Biochemist: The target is a DUF4258 domain-containing protein from Ectothiorhodospiraceae, with this sequence: MTKDGIGHPLGRGDATRLIHELARNADVTRIFSGHARQRMVERQVHADWVDQVLREGHVDQVRQENGSWRYRVVHVDPWGRTAVVTAIPDPLHLVIVTVTRSE

The starting binder is a nanobody: QVQLVESGGGLVQPGGSLRLSCAASGFTLSDYYSYWVRQAPGKGPEWLSHMNQAGTDIKYTDSVKGRFTISRDNAKNTLYLQMNSLKPDDTAVYYCVALDVSGDATFYWGQGTQVTVSS

How does it sit on the target?

Structural biologist: The predictions can't place it with confidence. Every structure and outcome we discuss is computed, and none comes from an assay. Residues are numbered sequentially along each chain, without an antibody numbering scheme.

Biochemist: The first variant combines D57N in CDR2 with G103D and D104F in CDR3, none of which has known contacts. Is it worse at binding than the start?

Structural biologist: Yes, it is predicted to be worse. It has no reliable pose either, so contacts can't explain why. The start remains the running best.

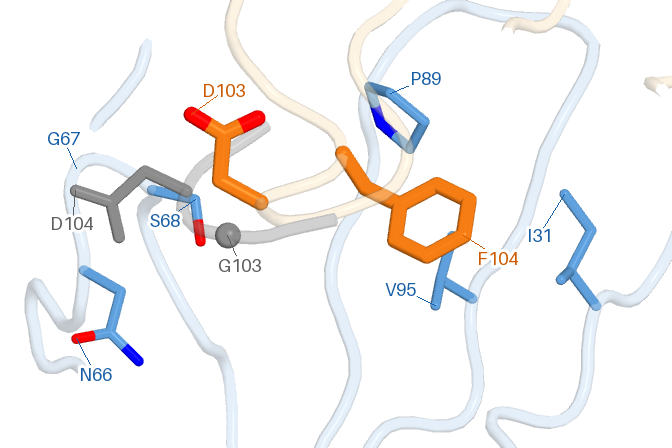
D104F and G103D near target I31, N66 and P89, with the old binder laid onto the new pose; old side chains are gray, new ones orange and target residues blue. Dashes in these pictures mark polar contacts in a single prediction; a bond that most other predictions lack is treated as absent in the text.

Biochemist: Good or bad for binding: V101M, at another CDR3 position without defined contacts?

Structural biologist: Bad, by prediction. The longer, more flexible methionine leaves the placement just as uncertain, and the swap is dropped.

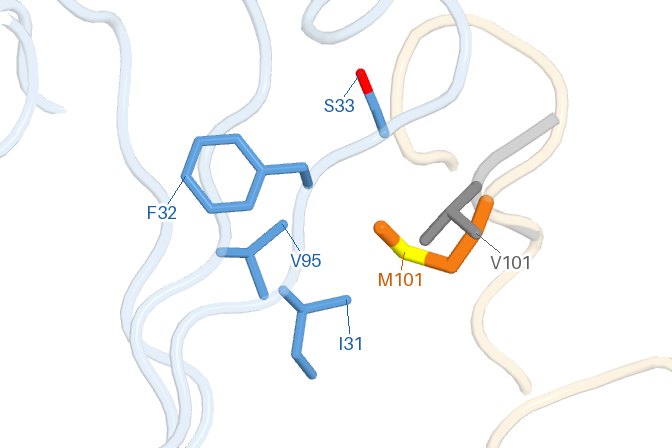
V101M with target I31, F32, S33 and V95.

Biochemist: What's your verdict on D104N alone: a help, a hindrance or neither?

Structural biologist: Neither, in the model, and the pose is still unresolved. Removing the negative charge apparently isn't enough, so the start stays.

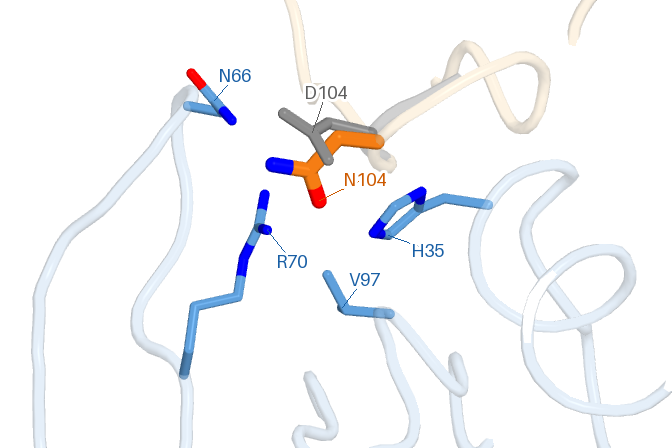
D104N with target H35, N66, R70 and V97.

Biochemist: Consider D104K at that same position. Does it raise, lower or preserve binding?

Structural biologist: It raises predicted binding and becomes the running best. A credible pose appears, with K104 resting against target H35. Lysine's long hydrocarbon stem may offer that helix residue a surface that aspartate and asparagine can't.

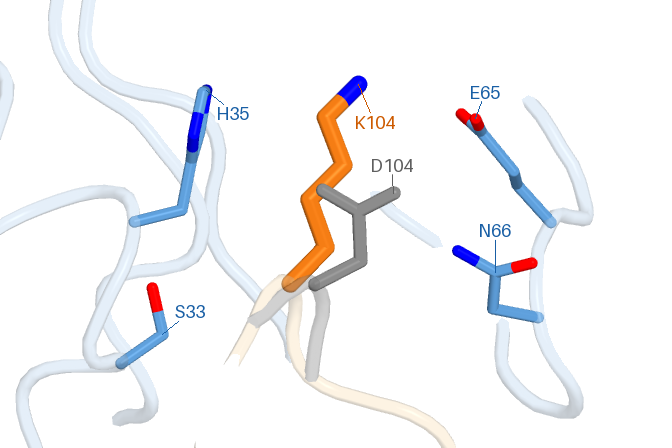
D104K with target S33, H35, E65 and N66.

Biochemist: In that pose, the backbone of binder A105 hydrogen-bonds to target R70. What happens with A105P?

Structural biologist: Predicted binding falls sharply, and the pose becomes uncertain again. Proline restricts the backbone, probably keeping CDR3 from the shape it needs here. Alanine stays.

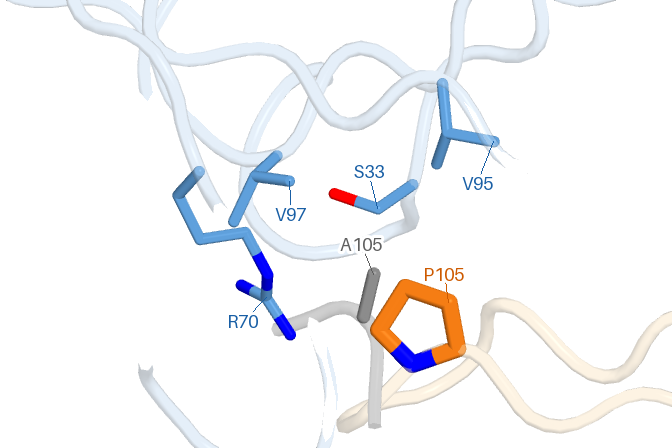
A105P with target S33, R70, V95 and V97.

Biochemist: Next come Y32A, H50S and K104P together. Y32 in CDR1 has no consistent contact, H50 in CDR2 packs and hydrogen-bonds with target H93, and K104 meets target H35. Will the target be bound less tightly?

Structural biologist: No, more tightly in the prediction, and all three carry forward. A32 makes no lasting contact, S50 only grazes H93, and binder T61 leaves target D4. P104 still lies against H35, so that contact needs no positive charge. Proline might steady the loop, but no single swap can take the credit.

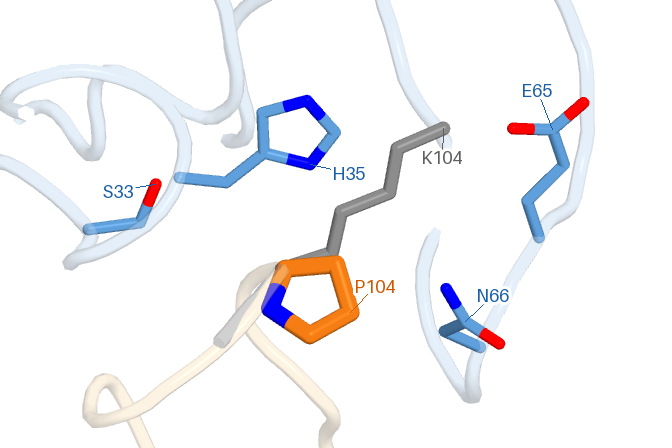
K104P with target S33, H35, E65 and N66.

Biochemist: Y35 in CDR1 leans on target P89. Is the Y35R variant worse than the running best?

Structural biologist: No, it is predicted to be better, and takes over. R35 keeps the packing, hydrogen-bonds to the backbone of P89 and forms a salt bridge with target D90. A long, positive side chain seems well matched to a loop offering both a carbonyl and a carboxylate.

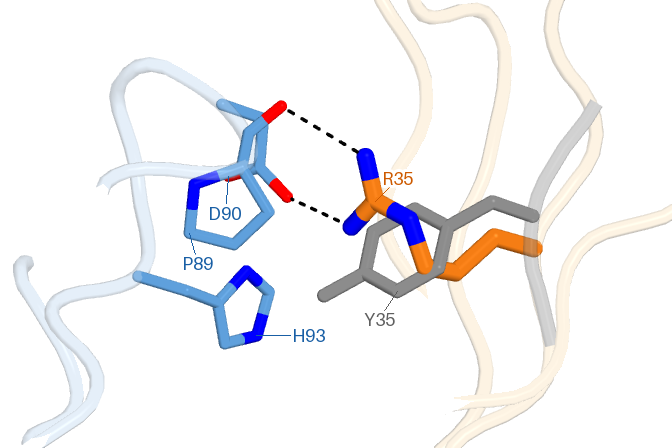
Y35R with target P89, D90 and H93.

Biochemist: Binder S50 only brushes target D90 and H93. Is S50R good or bad?

Structural biologist: Bad for predicted binding, so serine stays. R50 packs and hydrogen-bonds with H93, but binder R35 loses its bond to the backbone of target P89. A second arginine may crowd or repel the first, costing more than it adds.

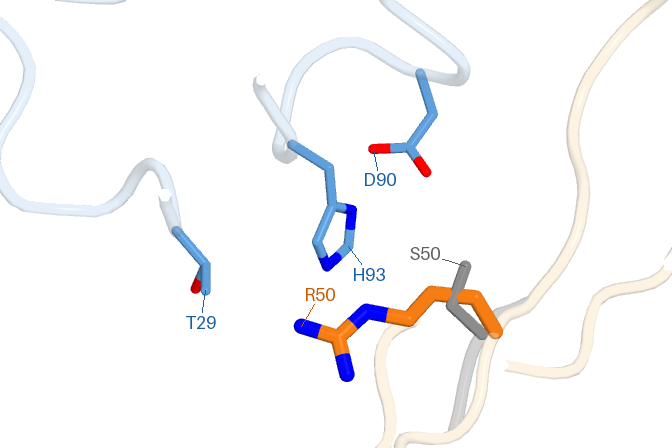
S50R with target T29, D90 and H93.

Biochemist: F107 in CDR3 pairs its backbone with target N66 and packs against target G67, S68, A87 and P89. Does F107V help or hinder?

Structural biologist: It's a major hindrance in the model, and is discarded. Valine keeps N66, G67 and S68 but falls short of A87 and P89, and binder R35 again loses its backbone bond to P89. The ring probably bridges two target loops in a way valine is too small to manage.

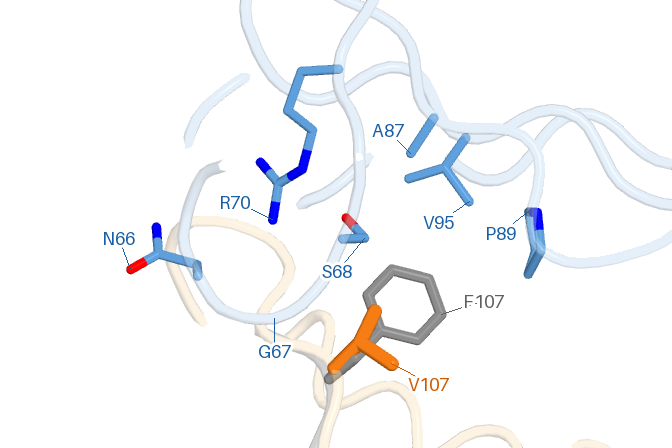
F107V with target N66, G67, S68, A87 and P89.

Biochemist: Y33 in CDR1 sits against target I31. Does Y33Q raise, lower or preserve binding?

Structural biologist: It raises it, as computed, making a new running best. Q33 gives up I31 and hydrogen-bonds to target H93. A flexible amide may suit that strand's histidine better than the bulky ring suited its surroundings.

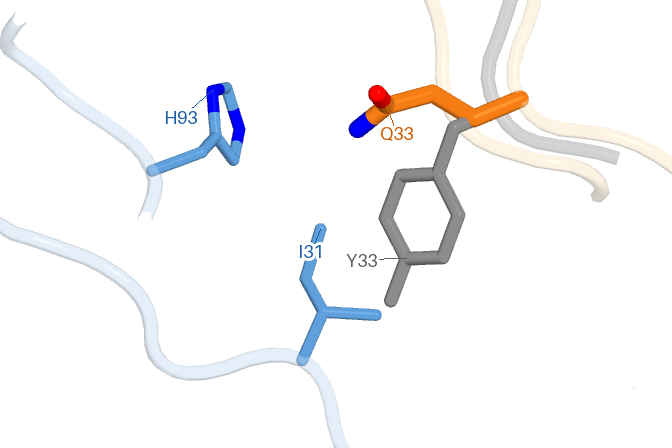
Y33Q with target I31 and H93.

Biochemist: Suppose R35W, G103T and P104K go in together. R35 holds target P89 and D90, the G103 backbone bonds to target S33, G34 and H35, and P104 touches H35. What happens?

Structural biologist: Binding is expected to decrease, so none is kept. W35 packs against P89 and target H93 and hydrogen-bonds to D90, but the salt bridge and the bond to P89 are gone. T103 loses S33, while K104 still meets H35. Binder W47 shifts from target D90 and L92 to P89, and binder Q33 and L99 replace V101 against target I31. The lost polar contacts are plausible causes, though the swaps can't be separated.

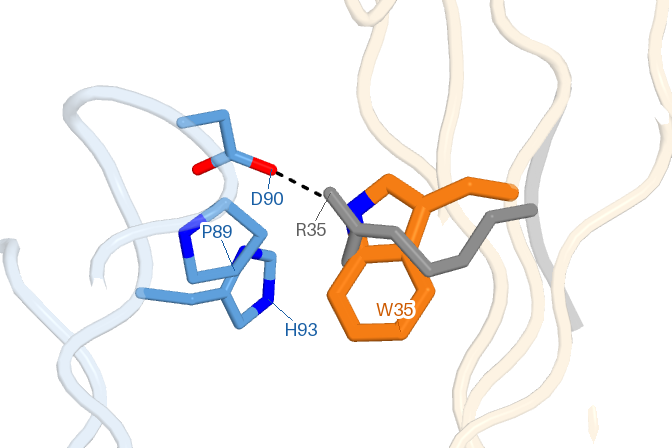
R35W with target P89, D90 and H93.

Biochemist: L99 in CDR3 makes only glancing contact with target I31 and V95. Will binding be less tight after L99W?

Structural biologist: Yes, far less tight by prediction, with no dependable pose, so leucine stays. Light contact needn't mean spare room, and tryptophan is probably too large here.

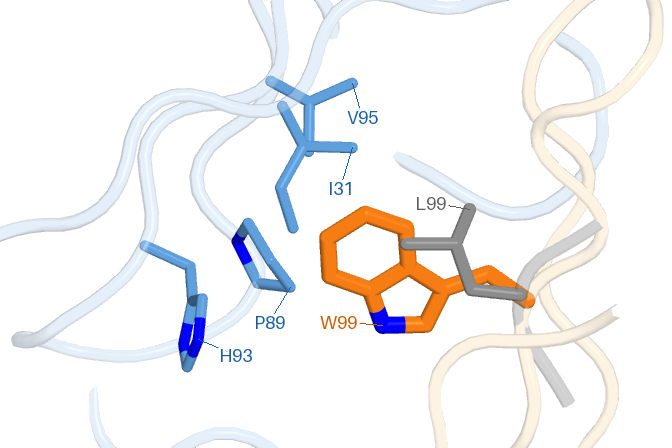
L99W with target I31, P89, H93 and V95.

Biochemist: Binder S50 now just skims target H93. Is S50H, restoring the original residue, worse than the running best?

Structural biologist: No, it is modelled as about equivalent, and serine remains. H50 packs against H93, while binder Q33 trades its hydrogen bond there for packing on target I31. The gains and the loss may cancel.

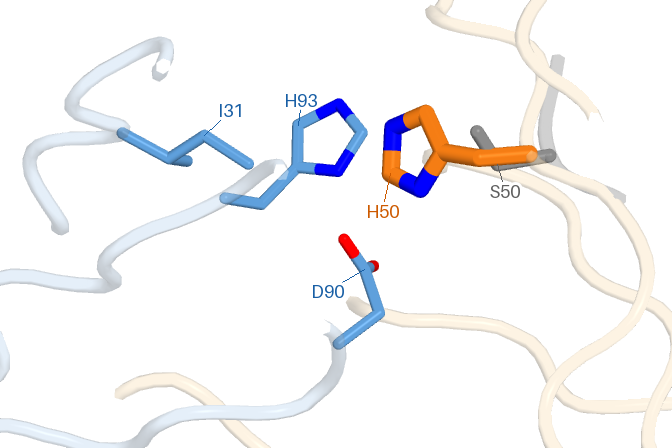
S50H with target I31, D90 and H93.

Biochemist: Take V101P, G103E and P104T. V101 packs against target I31 and S33 and pairs backbones with target G34. G103 bonds to S33, G34 and target H35, which P104 also touches. Good or bad?

Structural biologist: Bad, the predictions say, and the set is dropped. The backbone bonds survive, and T104 keeps H35 while adding hydrogen bonds to target N66 and R70. Binder L99 also picks up I31. But P101 loses valine's packing, and binder A105 leaves target V97. That packing may matter more than the added bonds, though no swap is isolated.

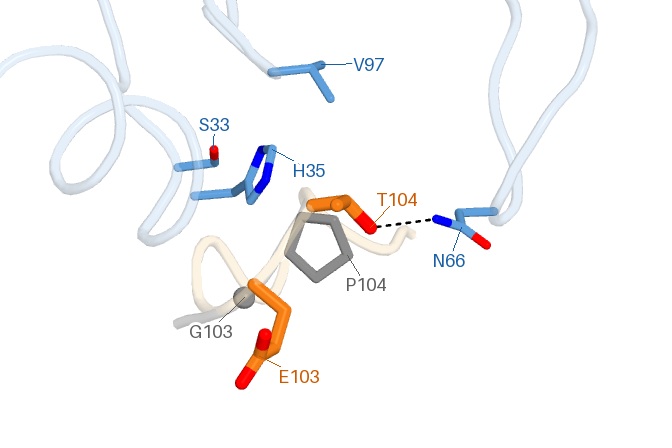
P104T and G103E with target S33, H35, N66 and V97.

Biochemist: What's the verdict on Q33S, R35M and L99T? Q33 bonds to target H93, R35 holds target P89 and D90, and L99 grazes target I31 and V95.

Structural biologist: A large predicted hindrance, with no trustworthy pose, so the running best stands. Methionine can't form the salt bridge and serine may not reach H93, but the blame can't be apportioned.

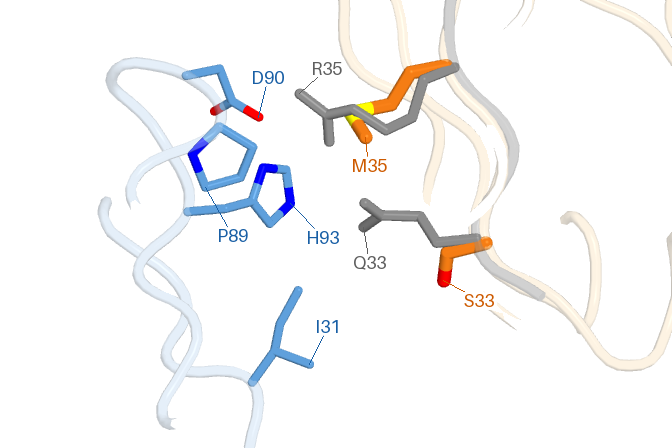
R35M and Q33S laid onto the earlier design's pose, with target I31, P89, D90 and H93.

Biochemist: Binder A105 packs against target V97, besides its backbone bond to target R70. What does A105N do to binding?

Structural biologist: It lowers predicted binding steeply, and the model can no longer place the binder. A larger, polar group probably fits poorly against that valine. Like proline, it is rejected in favor of alanine.

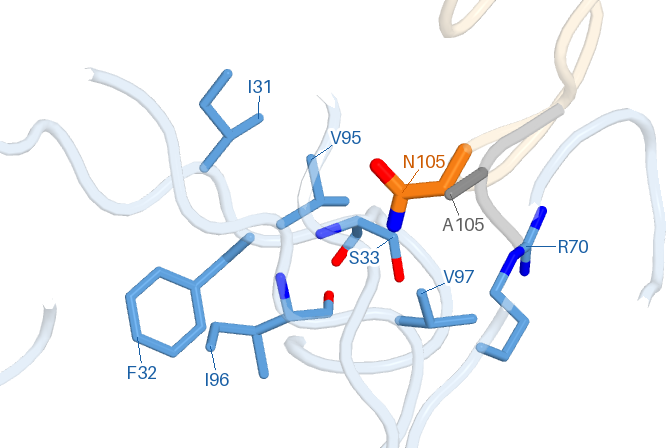
A105N laid onto the earlier design's pose, with target I31, S33, R70, V95 and V97.

Biochemist: Binder G103 engages target S33, G34 and H35 entirely through its backbone. What happens if G103P is introduced?

Structural biologist: Computed binding drops a long way, with no settled pose, so glycine stays. Proline lacks the backbone amide hydrogen and restricts the chain's angles, either of which could disrupt those bonds.

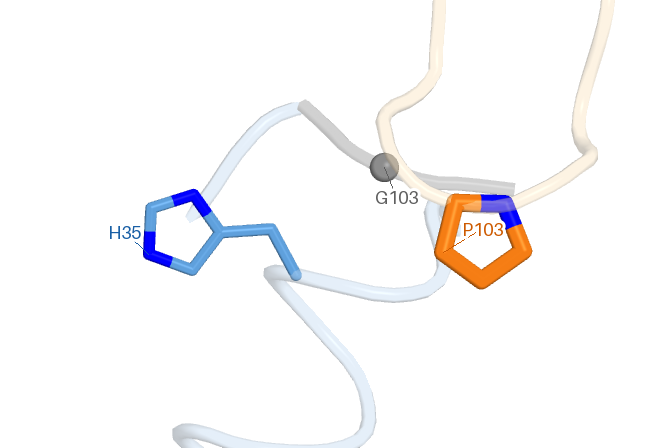
G103P laid onto the earlier design's pose, with target H35.

Biochemist: Now R35Q, K59Y and F107L. R35 holds target P89 and D90, K59 in CDR2 lies against target L92 and H93, and F107 spans target N66, G67, S68 and P89. Will the target be bound less tightly?

Structural biologist: Yes, much less tightly in the prediction, and none is retained. Q35 hardly reaches P89, Y59 keeps only L92, and L107 loses P89. Binder W47 leaves L92, and binder W109 loses its bond to G67. Binder Q33 gains contacts with target I31, P89 and D90, apparently without compensating. The likely cause is a combined loosening around the P89 loop.

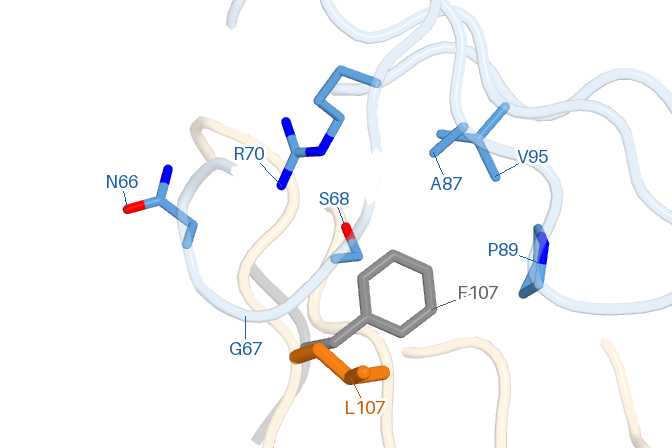
F107L with target N66, G67, S68, A87 and P89.

Biochemist: Which design is best overall?

Structural biologist: The one carrying Y32A, Y33Q, Y35R, H50S and D104P. It has a confident modelled interface and is predicted to bind far better than the start.

Its sequence is: QVQLVESGGGLVQPGGSLRLSCAASGFTLSDAQSRWVRQAPGKGPEWLSSMNQAGTDIKYTDSVKGRFTISRDNAKNTLYLQMNSLKPDDTAVYYCVALDVSGPATFYWGQGTQVTVSS

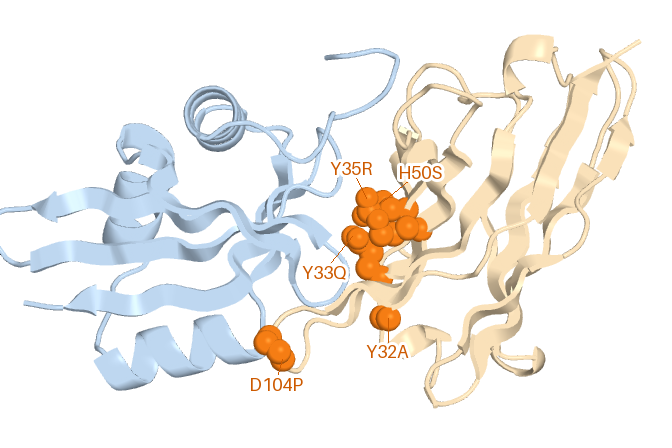
The final complex, with the target pale blue, the binder pale orange and side chains that differ from the start as orange spheres.

Biochemist: So what does this target want from a binder?

Structural biologist: The predictions favor a CDR3 whose backbone bonds to target S33, G34, H35, N66 and R70. That goes with valine at binder position 101 against target I31, glycine at 103, proline or lysine at 104 against H35, and a small alanine at 105 beside target V97. Phenylalanine at 107 reaches from target G67 and S68 across to P89.

Around that proline, they favor arginine at binder position 35 for the salt bridge with target D90, and glutamine at 33 to bond with target H93. Binder W47 and K59 cover target L92 and its neighbors, while framework E46 and W109 meet target D4 and G67. Position 50 accepts serine or histidine.

They disfavor arginine at 50, tryptophan at 99, proline at 103 or 105, asparagine at 105 and a shorter side chain at 107. Added contacts don't appear to pay when they disturb the hold on target P89 and D90.